The target is an ester cyclase from Sphingomonas sp.

Target sequence: MTSQTFRTAITLGLVLVLGGSAFAHADSRSDVAARNRATFALAVTIWESGDVARLADVIGDHYVGHTAAGDRDLAGLRARIAAFRAGLLEPRLTIIDQLSDGDRLATRLRAEGRDAATGAPVIMVGLNISRFEQGRVVEEWPVWERVPAAR

Starting nanobody, numbered sequentially along its chain: QVQLVESGGGSVQAGGSLRLSCAASGNIGNLIIMGWFRQGPGKEREGVASINTFFSTTYYTDSVKGRFTISQDNAKNTIYLQMNSLKPEDTAMYFCAGSNSEKAKVLDPEDYDYWGRGTQVTVSS

Folding the sequences together gives this model.
Amino acid sequence: MTSQTFRTAITLGLVLVLGGSAFAHADSRSDVAARNRATFALAVTIWESGDVARLADVIGDHYVGHTAAGDRDLAGLRARIAAFRAGLLEPRLTIIDQLSDGDRLATRLRAEGRDAATGAPVIMVGLNISRFEQGRVVEEWPVWERVPAAR
Amino acid sequence: QVQLVESGGGSVQAGGSLRLSCAASGNIGNLIIMGWFRQGPGKEREGVASINTFFSTTYYTDSVKGRFTISQDNAKNTIYLQMNSLKPEDTAMYFCAGSNSEKAKVLDPEDYDYWGRGTQVTVSS
């Protein structure tokens, strides 16, 4: 398109409309949030695969998970991932929703699988606040709740 | 280090009910599955029920299905065994156990790493 129509509001309507990248609206908070979301997504893949050798890619030194049952260290996190994978067919962990604020994410999660004995779906919903340092989780506050069976 | 402490054992007449509790403490974040096992006089320890610590899915030996219910309370780090319609053949020392192995067979005592001291259940006719 020649410049005849876009000098104005239009620096090429396609450009403004298409805004393909995080143009001038990106800032360091947006970059931090994007990095932390990527780390969390990788953590979800570790949960689903069980490749706990890669936890160092997503979990920082001196990690603490604060749960209703008490604090967990990295060994406790490994056991939690193993419990997620054990005893069920096709375990899956899905990020449903996420909010960012500074070095923290609040994540809404769904965990599901099928009971190996009955084939029935088993569903948990979770909320997790995670705090990051240098793109790795150093603290988190997970809460999980079982979805009741329909009546 | 993981400690498992059972309670709630005792004597009841056949047809009665008991509820066992197992409180877990120490480095319990390593536990993937928890369960109840029992051992009668002169017999080998056998699996009764177990529960996955994330999904709370449950497993039962055939002789207790429909009568026993395993459950957990994550806030108290406690699992329970509700035993209804008790029979004299349910008489045994009942043990709480935990495993930190993803590959553990859910009712095989050889795959469990941590054990309580047991609580006696006696069912009289």

Every structure here is predicted, and every binding outcome is computed from those structures rather than measured.

The first design tests N30H/I32D, and the prediction is a large loss of binding relative to the starting nanobody. In the binder's CDR1, Ile32 rests against the target's helical Ala79, Ala82 and Ala83, while Asn30 only grazes that helix. The variant has no reliable pose. A charged aspartate probably suits this alanine surface poorly, though either mutation could be responsible.

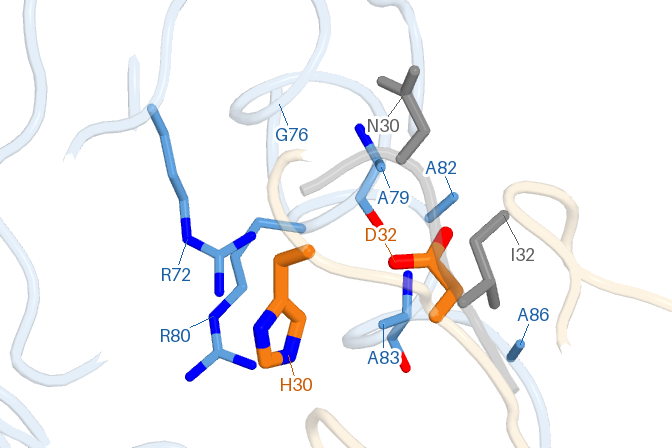
I32D and N30H are laid onto the earlier pose near target Ala79, Ala82 and Ala83, with old side chains gray, new ones orange and target residues blue. Here and below, any dashes link polar atoms that lie close in one sampled model; some don't hold up in repeat predictions, and the text doesn't count them.

The short version for G29Y/N52S: much worse predicted binding. Binder Gly29 lightly brushes target Gly76 and Ala79, and Asn52 in CDR2 hydrogen-bonds to the backbone of target Ala83 and Ala86. The variant cannot be placed with confidence. Tyrosine may crowd the helix, or serine may fall short of its backbone. The starting nanobody remains the current lead.

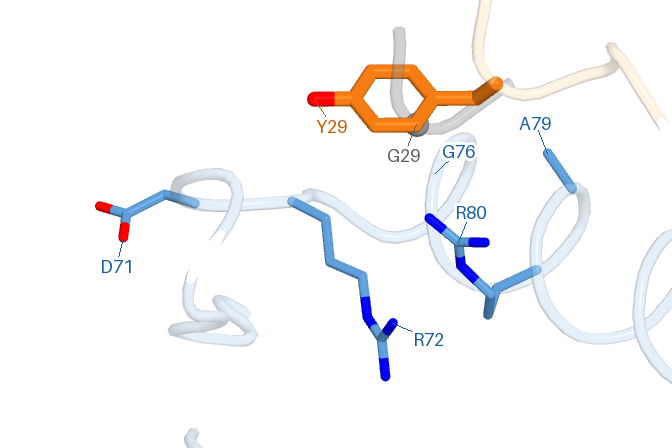
G29Y is shown with target Arg72, Gly76, Ala79 and Arg80.

Adding F55L to the binder is expected to make binding much tighter. Phe55 in CDR2 contacts target Phe84, Leu88, Ala111, Val122 and Met124, whereas leucine sits against Gly87 and Leu88. Nearby, binder Ser56 gains a backbone hydrogen bond to target Arg146, and binder Tyr59 meets target Asp115. The smaller hydrophobic side chain may let the loop settle better despite touching less itself. This design becomes the current lead.

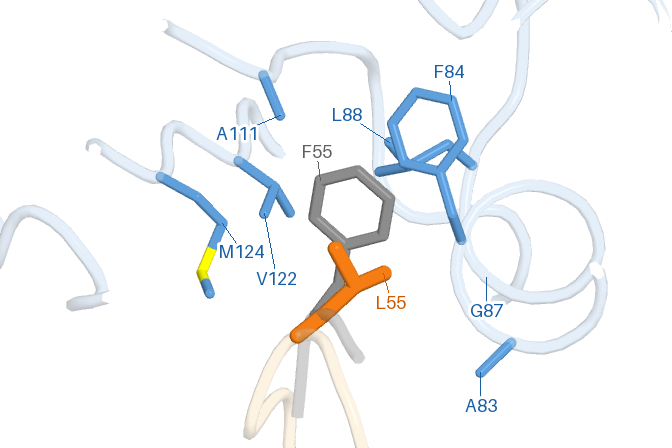
F55L is shown among target Phe84, Gly87, Leu88 and Met124.

For L55I/T57H, the computed result is a large loss of binding against the current lead. Ile55 keeps leucine's contacts with target Gly87 and Leu88, and the backbone hydrogen bond to target Arg146 moves from binder Ser56 to Ile55. Thr57 lies against target Val122, while histidine instead touches and hydrogen-bonds to Asp115. The altered shapes may fit less well, but their effects cannot be separated here.

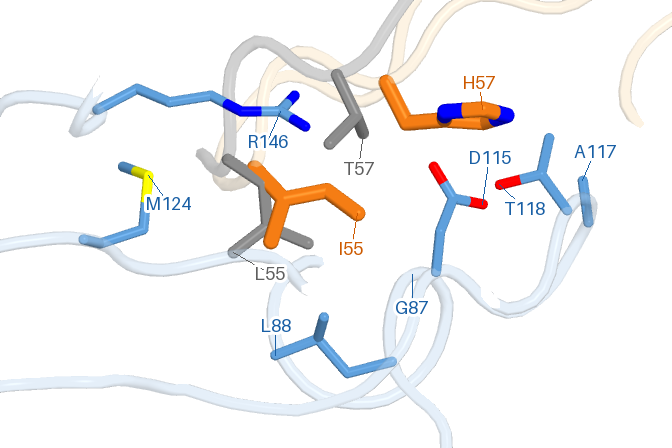
L55I and T57H appear with target Gly87, Leu88, Asp115 and Arg146.

In brief, S56G is predicted to worsen binding. Binder Ser56 makes a backbone hydrogen bond to target Arg146, which glycine hardly contacts. Glycine has the same backbone groups, so its extra flexibility may be what costs the bond.

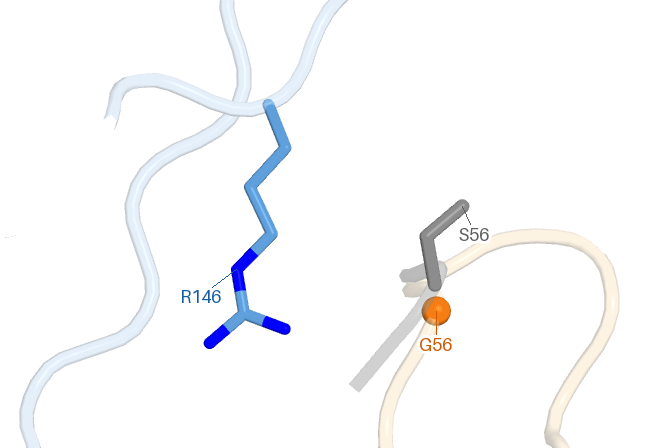
S56G is shown beside target Arg146.

Introducing N30E/N52T is expected to make binding far weaker. In the current lead, Asn30 skims target Ala75, Gly76 and Ala79, and Asn52 hydrogen-bonds to the backbone of target Ala83. No dependable pose emerges for the variant. Both designs that replace Asn52 fare badly, which suggests its amide matters, although each carries another mutation.

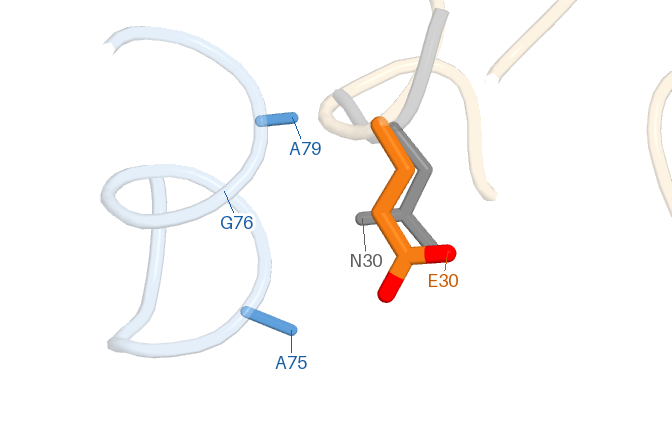
N30E is laid onto the earlier pose beside target Ala75, Gly76 and Ala79.

The L55K design is examined next, and predicted binding falls far below that of the current lead. Leu55 nestles against target Gly87 and Leu88, while the lysine variant has no trustworthy placement. A charged amine is probably costly in such nonpolar surroundings.

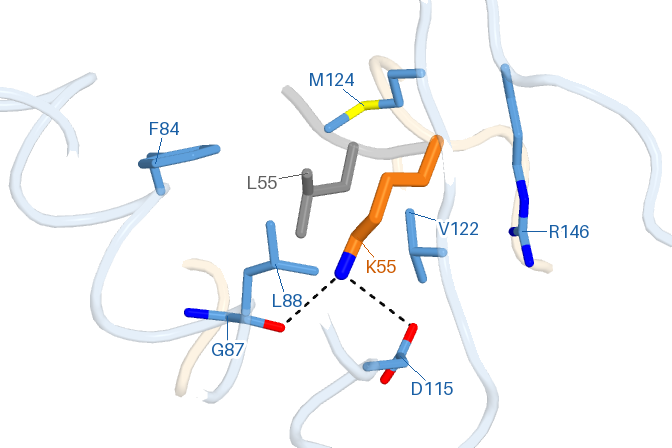
L55K appears among target Phe84, Gly87, Leu88 and Met124.

The short version for V106R: about no change in predicted binding. Val106 in CDR3 just reaches target Ala117, and arginine finds no lasting partner. Contacts shuffle elsewhere: binder Phe54 gains target Met124, binder Thr57 replaces Tyr59 against target Asp115, and the bond to target Arg146 passes from binder Ser56 to Leu55. The mutation is not kept.

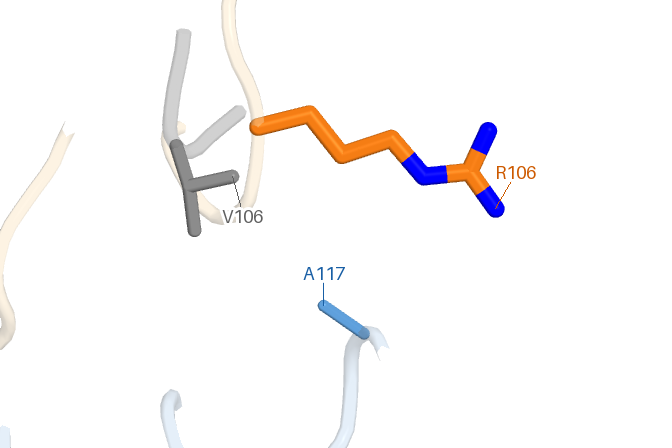
V106R is shown with target Ala117.

Adding Y59I is expected to leave binding about the same. Binder Tyr59 lies against target Asp115 and Ala117, and isoleucine retains only Ala117. Meanwhile, binder Asn30 gains contact with target Ala75 and a hydrogen bond to the Gly76 backbone, and binder Leu55 takes over Ser56's bond to target Arg146. The aromatic ring seems dispensable, but the current lead keeps Tyr59.

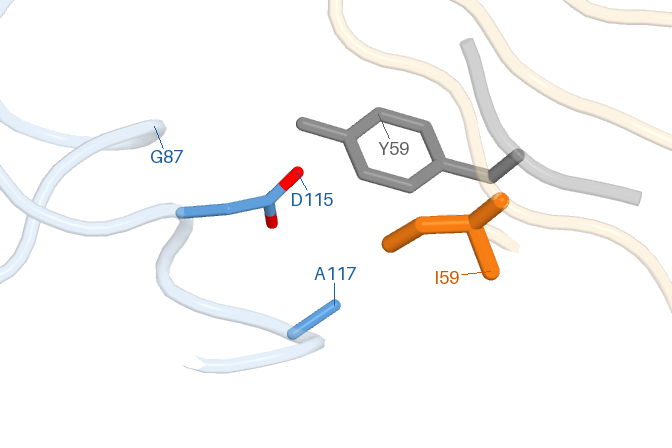
Y59I appears with target Gly87, Asp115 and Ala117.

With I32F/F54Q, the modelled result is a large loss of binding. Binder Ile32 covers the target's helical alanines, and Phe54 sits among target Trp47, Arg80, Phe84 and Trp144. The variant yields no convincing pose. Polar glutamine is plausibly a poor substitute in that largely aromatic pocket, and phenylalanine may also be too bulky at position 32.

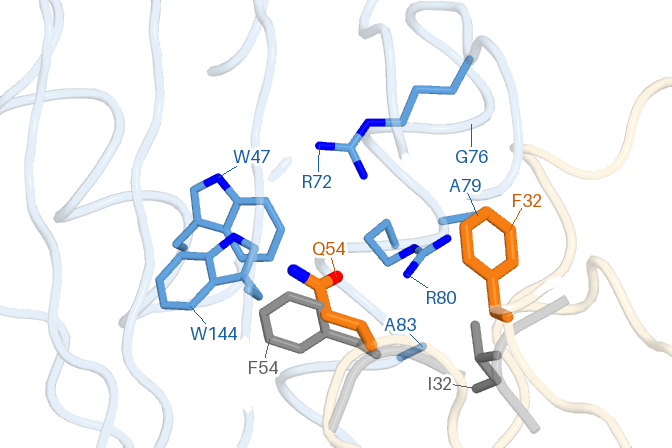
F54Q and I32F are shown with target Trp47, Ala79, Arg80, Ala83 and Trp144.

Put briefly, L55I/Y59I is predicted to weaken binding. Ile55 keeps target Gly87 and Leu88, adds Met124 and takes over binder Ser56's bond to target Arg146. Ile59 holds target Ala117 but loses Asp115, while binder Thr57 shifts from target Val122 to Asp115. Since Y59I alone is about neutral, suspicion falls on L55I, despite its added contacts.

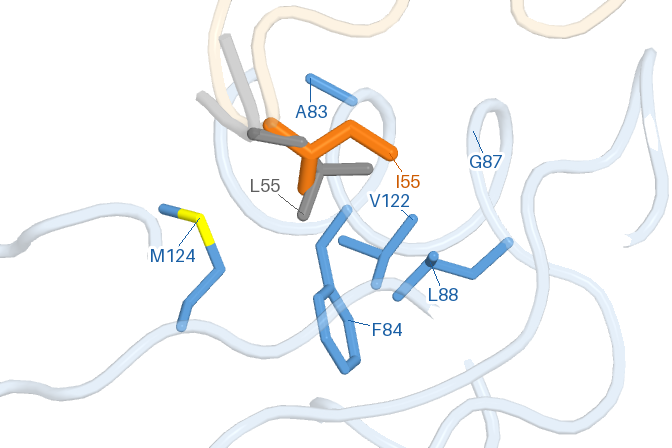
L55I is shown among target Phe84, Gly87, Leu88 and Met124.

Putting V106F into the binder is expected to make binding tighter. Where valine only grazes target Ala117, phenylalanine lies against both Ala116 and Ala117. Binder Phe54 also gains target Met124, while binder Tyr59 loses target Asp115. A large nonpolar ring can apparently cover this alanine loop in a way that short valine and charged arginine cannot. V106F joins F55L in the current lead.

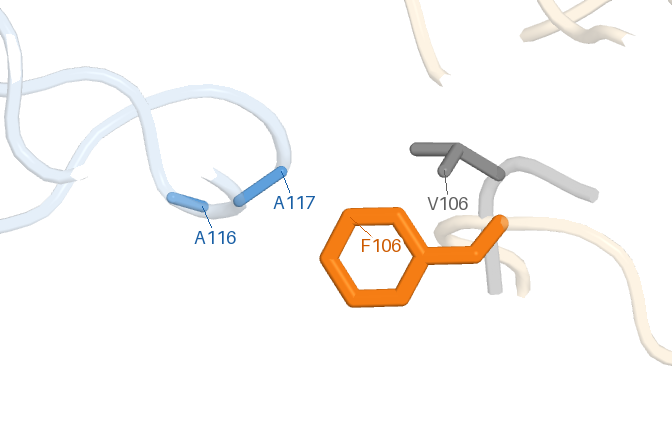
V106F appears beside target Ala116 and Ala117.

The T57S design is predicted to lose binding relative to the current lead. Binder Thr57 rests against target Asp115 and Val122, whereas serine hydrogen-bonds to Asp115 and Arg146. Threonine's methyl group may offer more through packing than these new bonds do, since polar groups must give up water to pair.

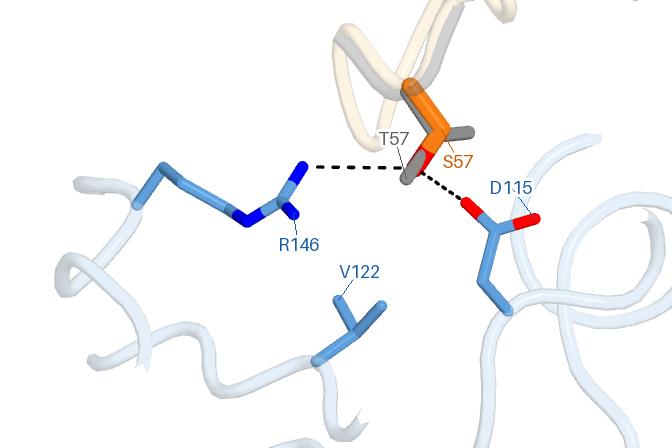
T57S is shown with target Asp115, Val122 and Arg146.

The short version for G29D/F54P: far worse computed binding. Binder Gly29 sits at the edge of target Gly76 and Ala79, and Phe54 contacts target Trp47, Arg80, Phe84, Met124 and Trp144. The variant's placement is unreliable. Proline removes the aromatic ring and constrains the backbone, a plausible cause, though aspartate beside the helix may contribute.

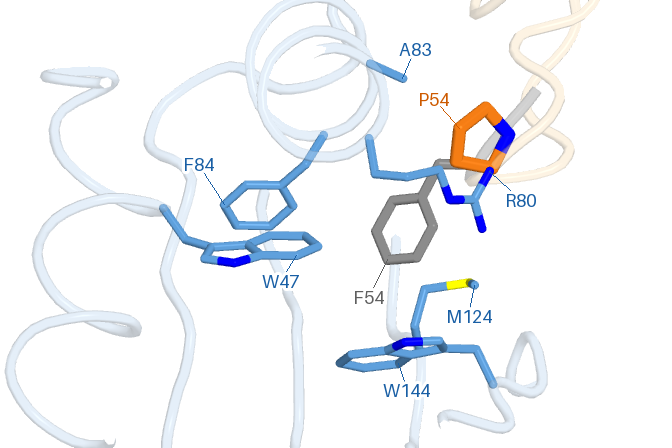
F54P is laid onto the earlier pose among target Trp47, Arg80, Phe84 and Trp144.

Adding N30T/S101N is expected to tighten binding. In the current lead, Asn30 touches target Ala75 and hydrogen-bonds to the Gly76 backbone, while threonine merely brushes Ala75 and Ala79. Position 101 in CDR3 has no persistent target contact as either serine or asparagine. The contacts do not explain the gain, and neither mutation can be credited alone. Both are carried into the current lead.

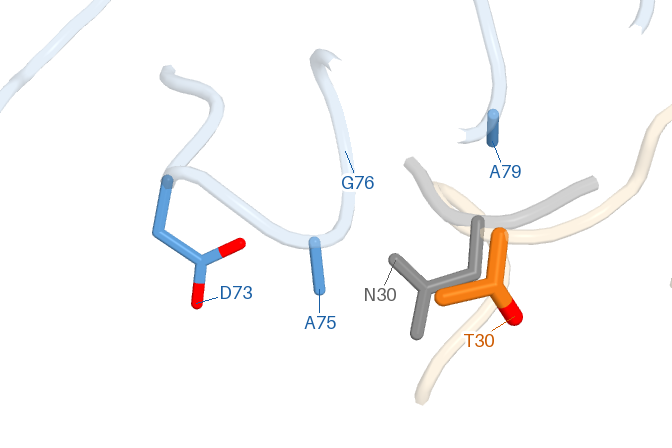
N30T appears with target Asp73, Ala75, Gly76 and Ala79.

L55I is now examined alone, and the prediction is a loss of binding against the current lead. Leu55 here contacts target Phe84, Gly87, Leu88 and Met124, with a backbone hydrogen bond to Arg146. Isoleucine preserves that bond but loses Phe84 and Gly87. Every design with Ile55 fares worse, even when its contacts hold, suggesting that branching next to the backbone suits this site poorly.

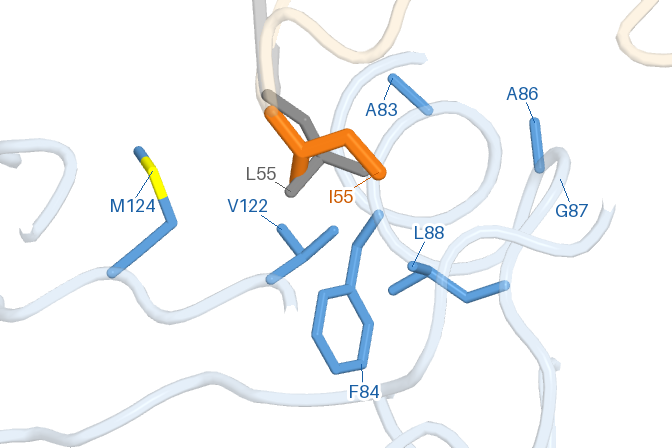
L55I is shown with target Phe84, Gly87, Leu88, Val122 and Met124.

The best design overall carries N30T/F55L/S101N/V106F. It is predicted to bind far better than the starting nanobody, and its interface is modelled with confidence.

Final sequence: QVQLVESGGGSVQAGGSLRLSCAASGNIGTLIIMGWFRQGPGKEREGVASINTFLSTTYYTDSVKGRFTISQDNAKNTIYLQMNSLKPEDTAMYFCAGSNNEKAKFLDPEDYDYWGRGTQVTVSS

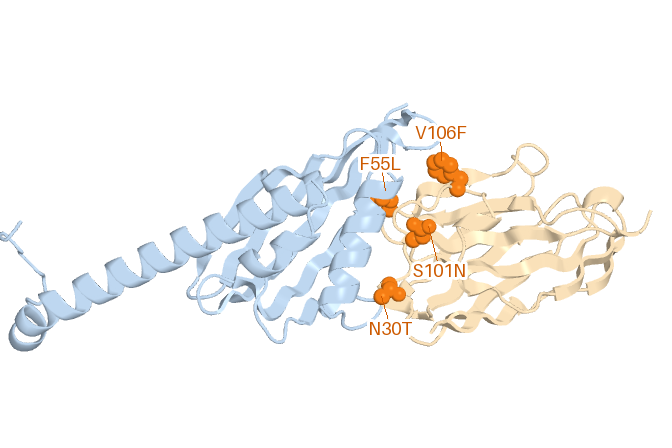
The whole final complex shows the target in pale blue and the binder in pale orange, with side chains that differ from the start as orange spheres.

Against this target, the predictions favor a mostly nonpolar interface centered on the binder's CDR2. They favor aromatic Phe54 in the pocket formed by target Trp47, Arg80, Phe84, Met124 and Trp144, and leucine at position 55 over phenylalanine, isoleucine or lysine. Binder Thr57 is preferred to serine against target Val122, while position 59 accepts tyrosine or isoleucine against target Ala117. In CDR3, phenylalanine at 106 extends the interface over target Ala116 and Ala117.

Along the target's helix, the best design keeps hydrophobic Ile32 against the alanines, the Asn52 amide bonded to the backbone of target Ala83, and a backbone hydrogen bond from binder Thr53 to target Arg80. Support for binder Ile32, Asn52 and Phe54 comes from contacts and paired mutations, so their individual importance is inferred. Likewise, Thr30 and Asn101 are favored only as a pair.

The predictions argue against lysine at binder position 55 and glycine at 56 and, less certainly, against charge at 32, bulk or charge at 29, histidine at 57, and losing the amide at 52 or the aromatic ring at 54. Overall, they favor side chains shaped to the target's nonpolar patches over those that simply add contacts or hydrogen bonds.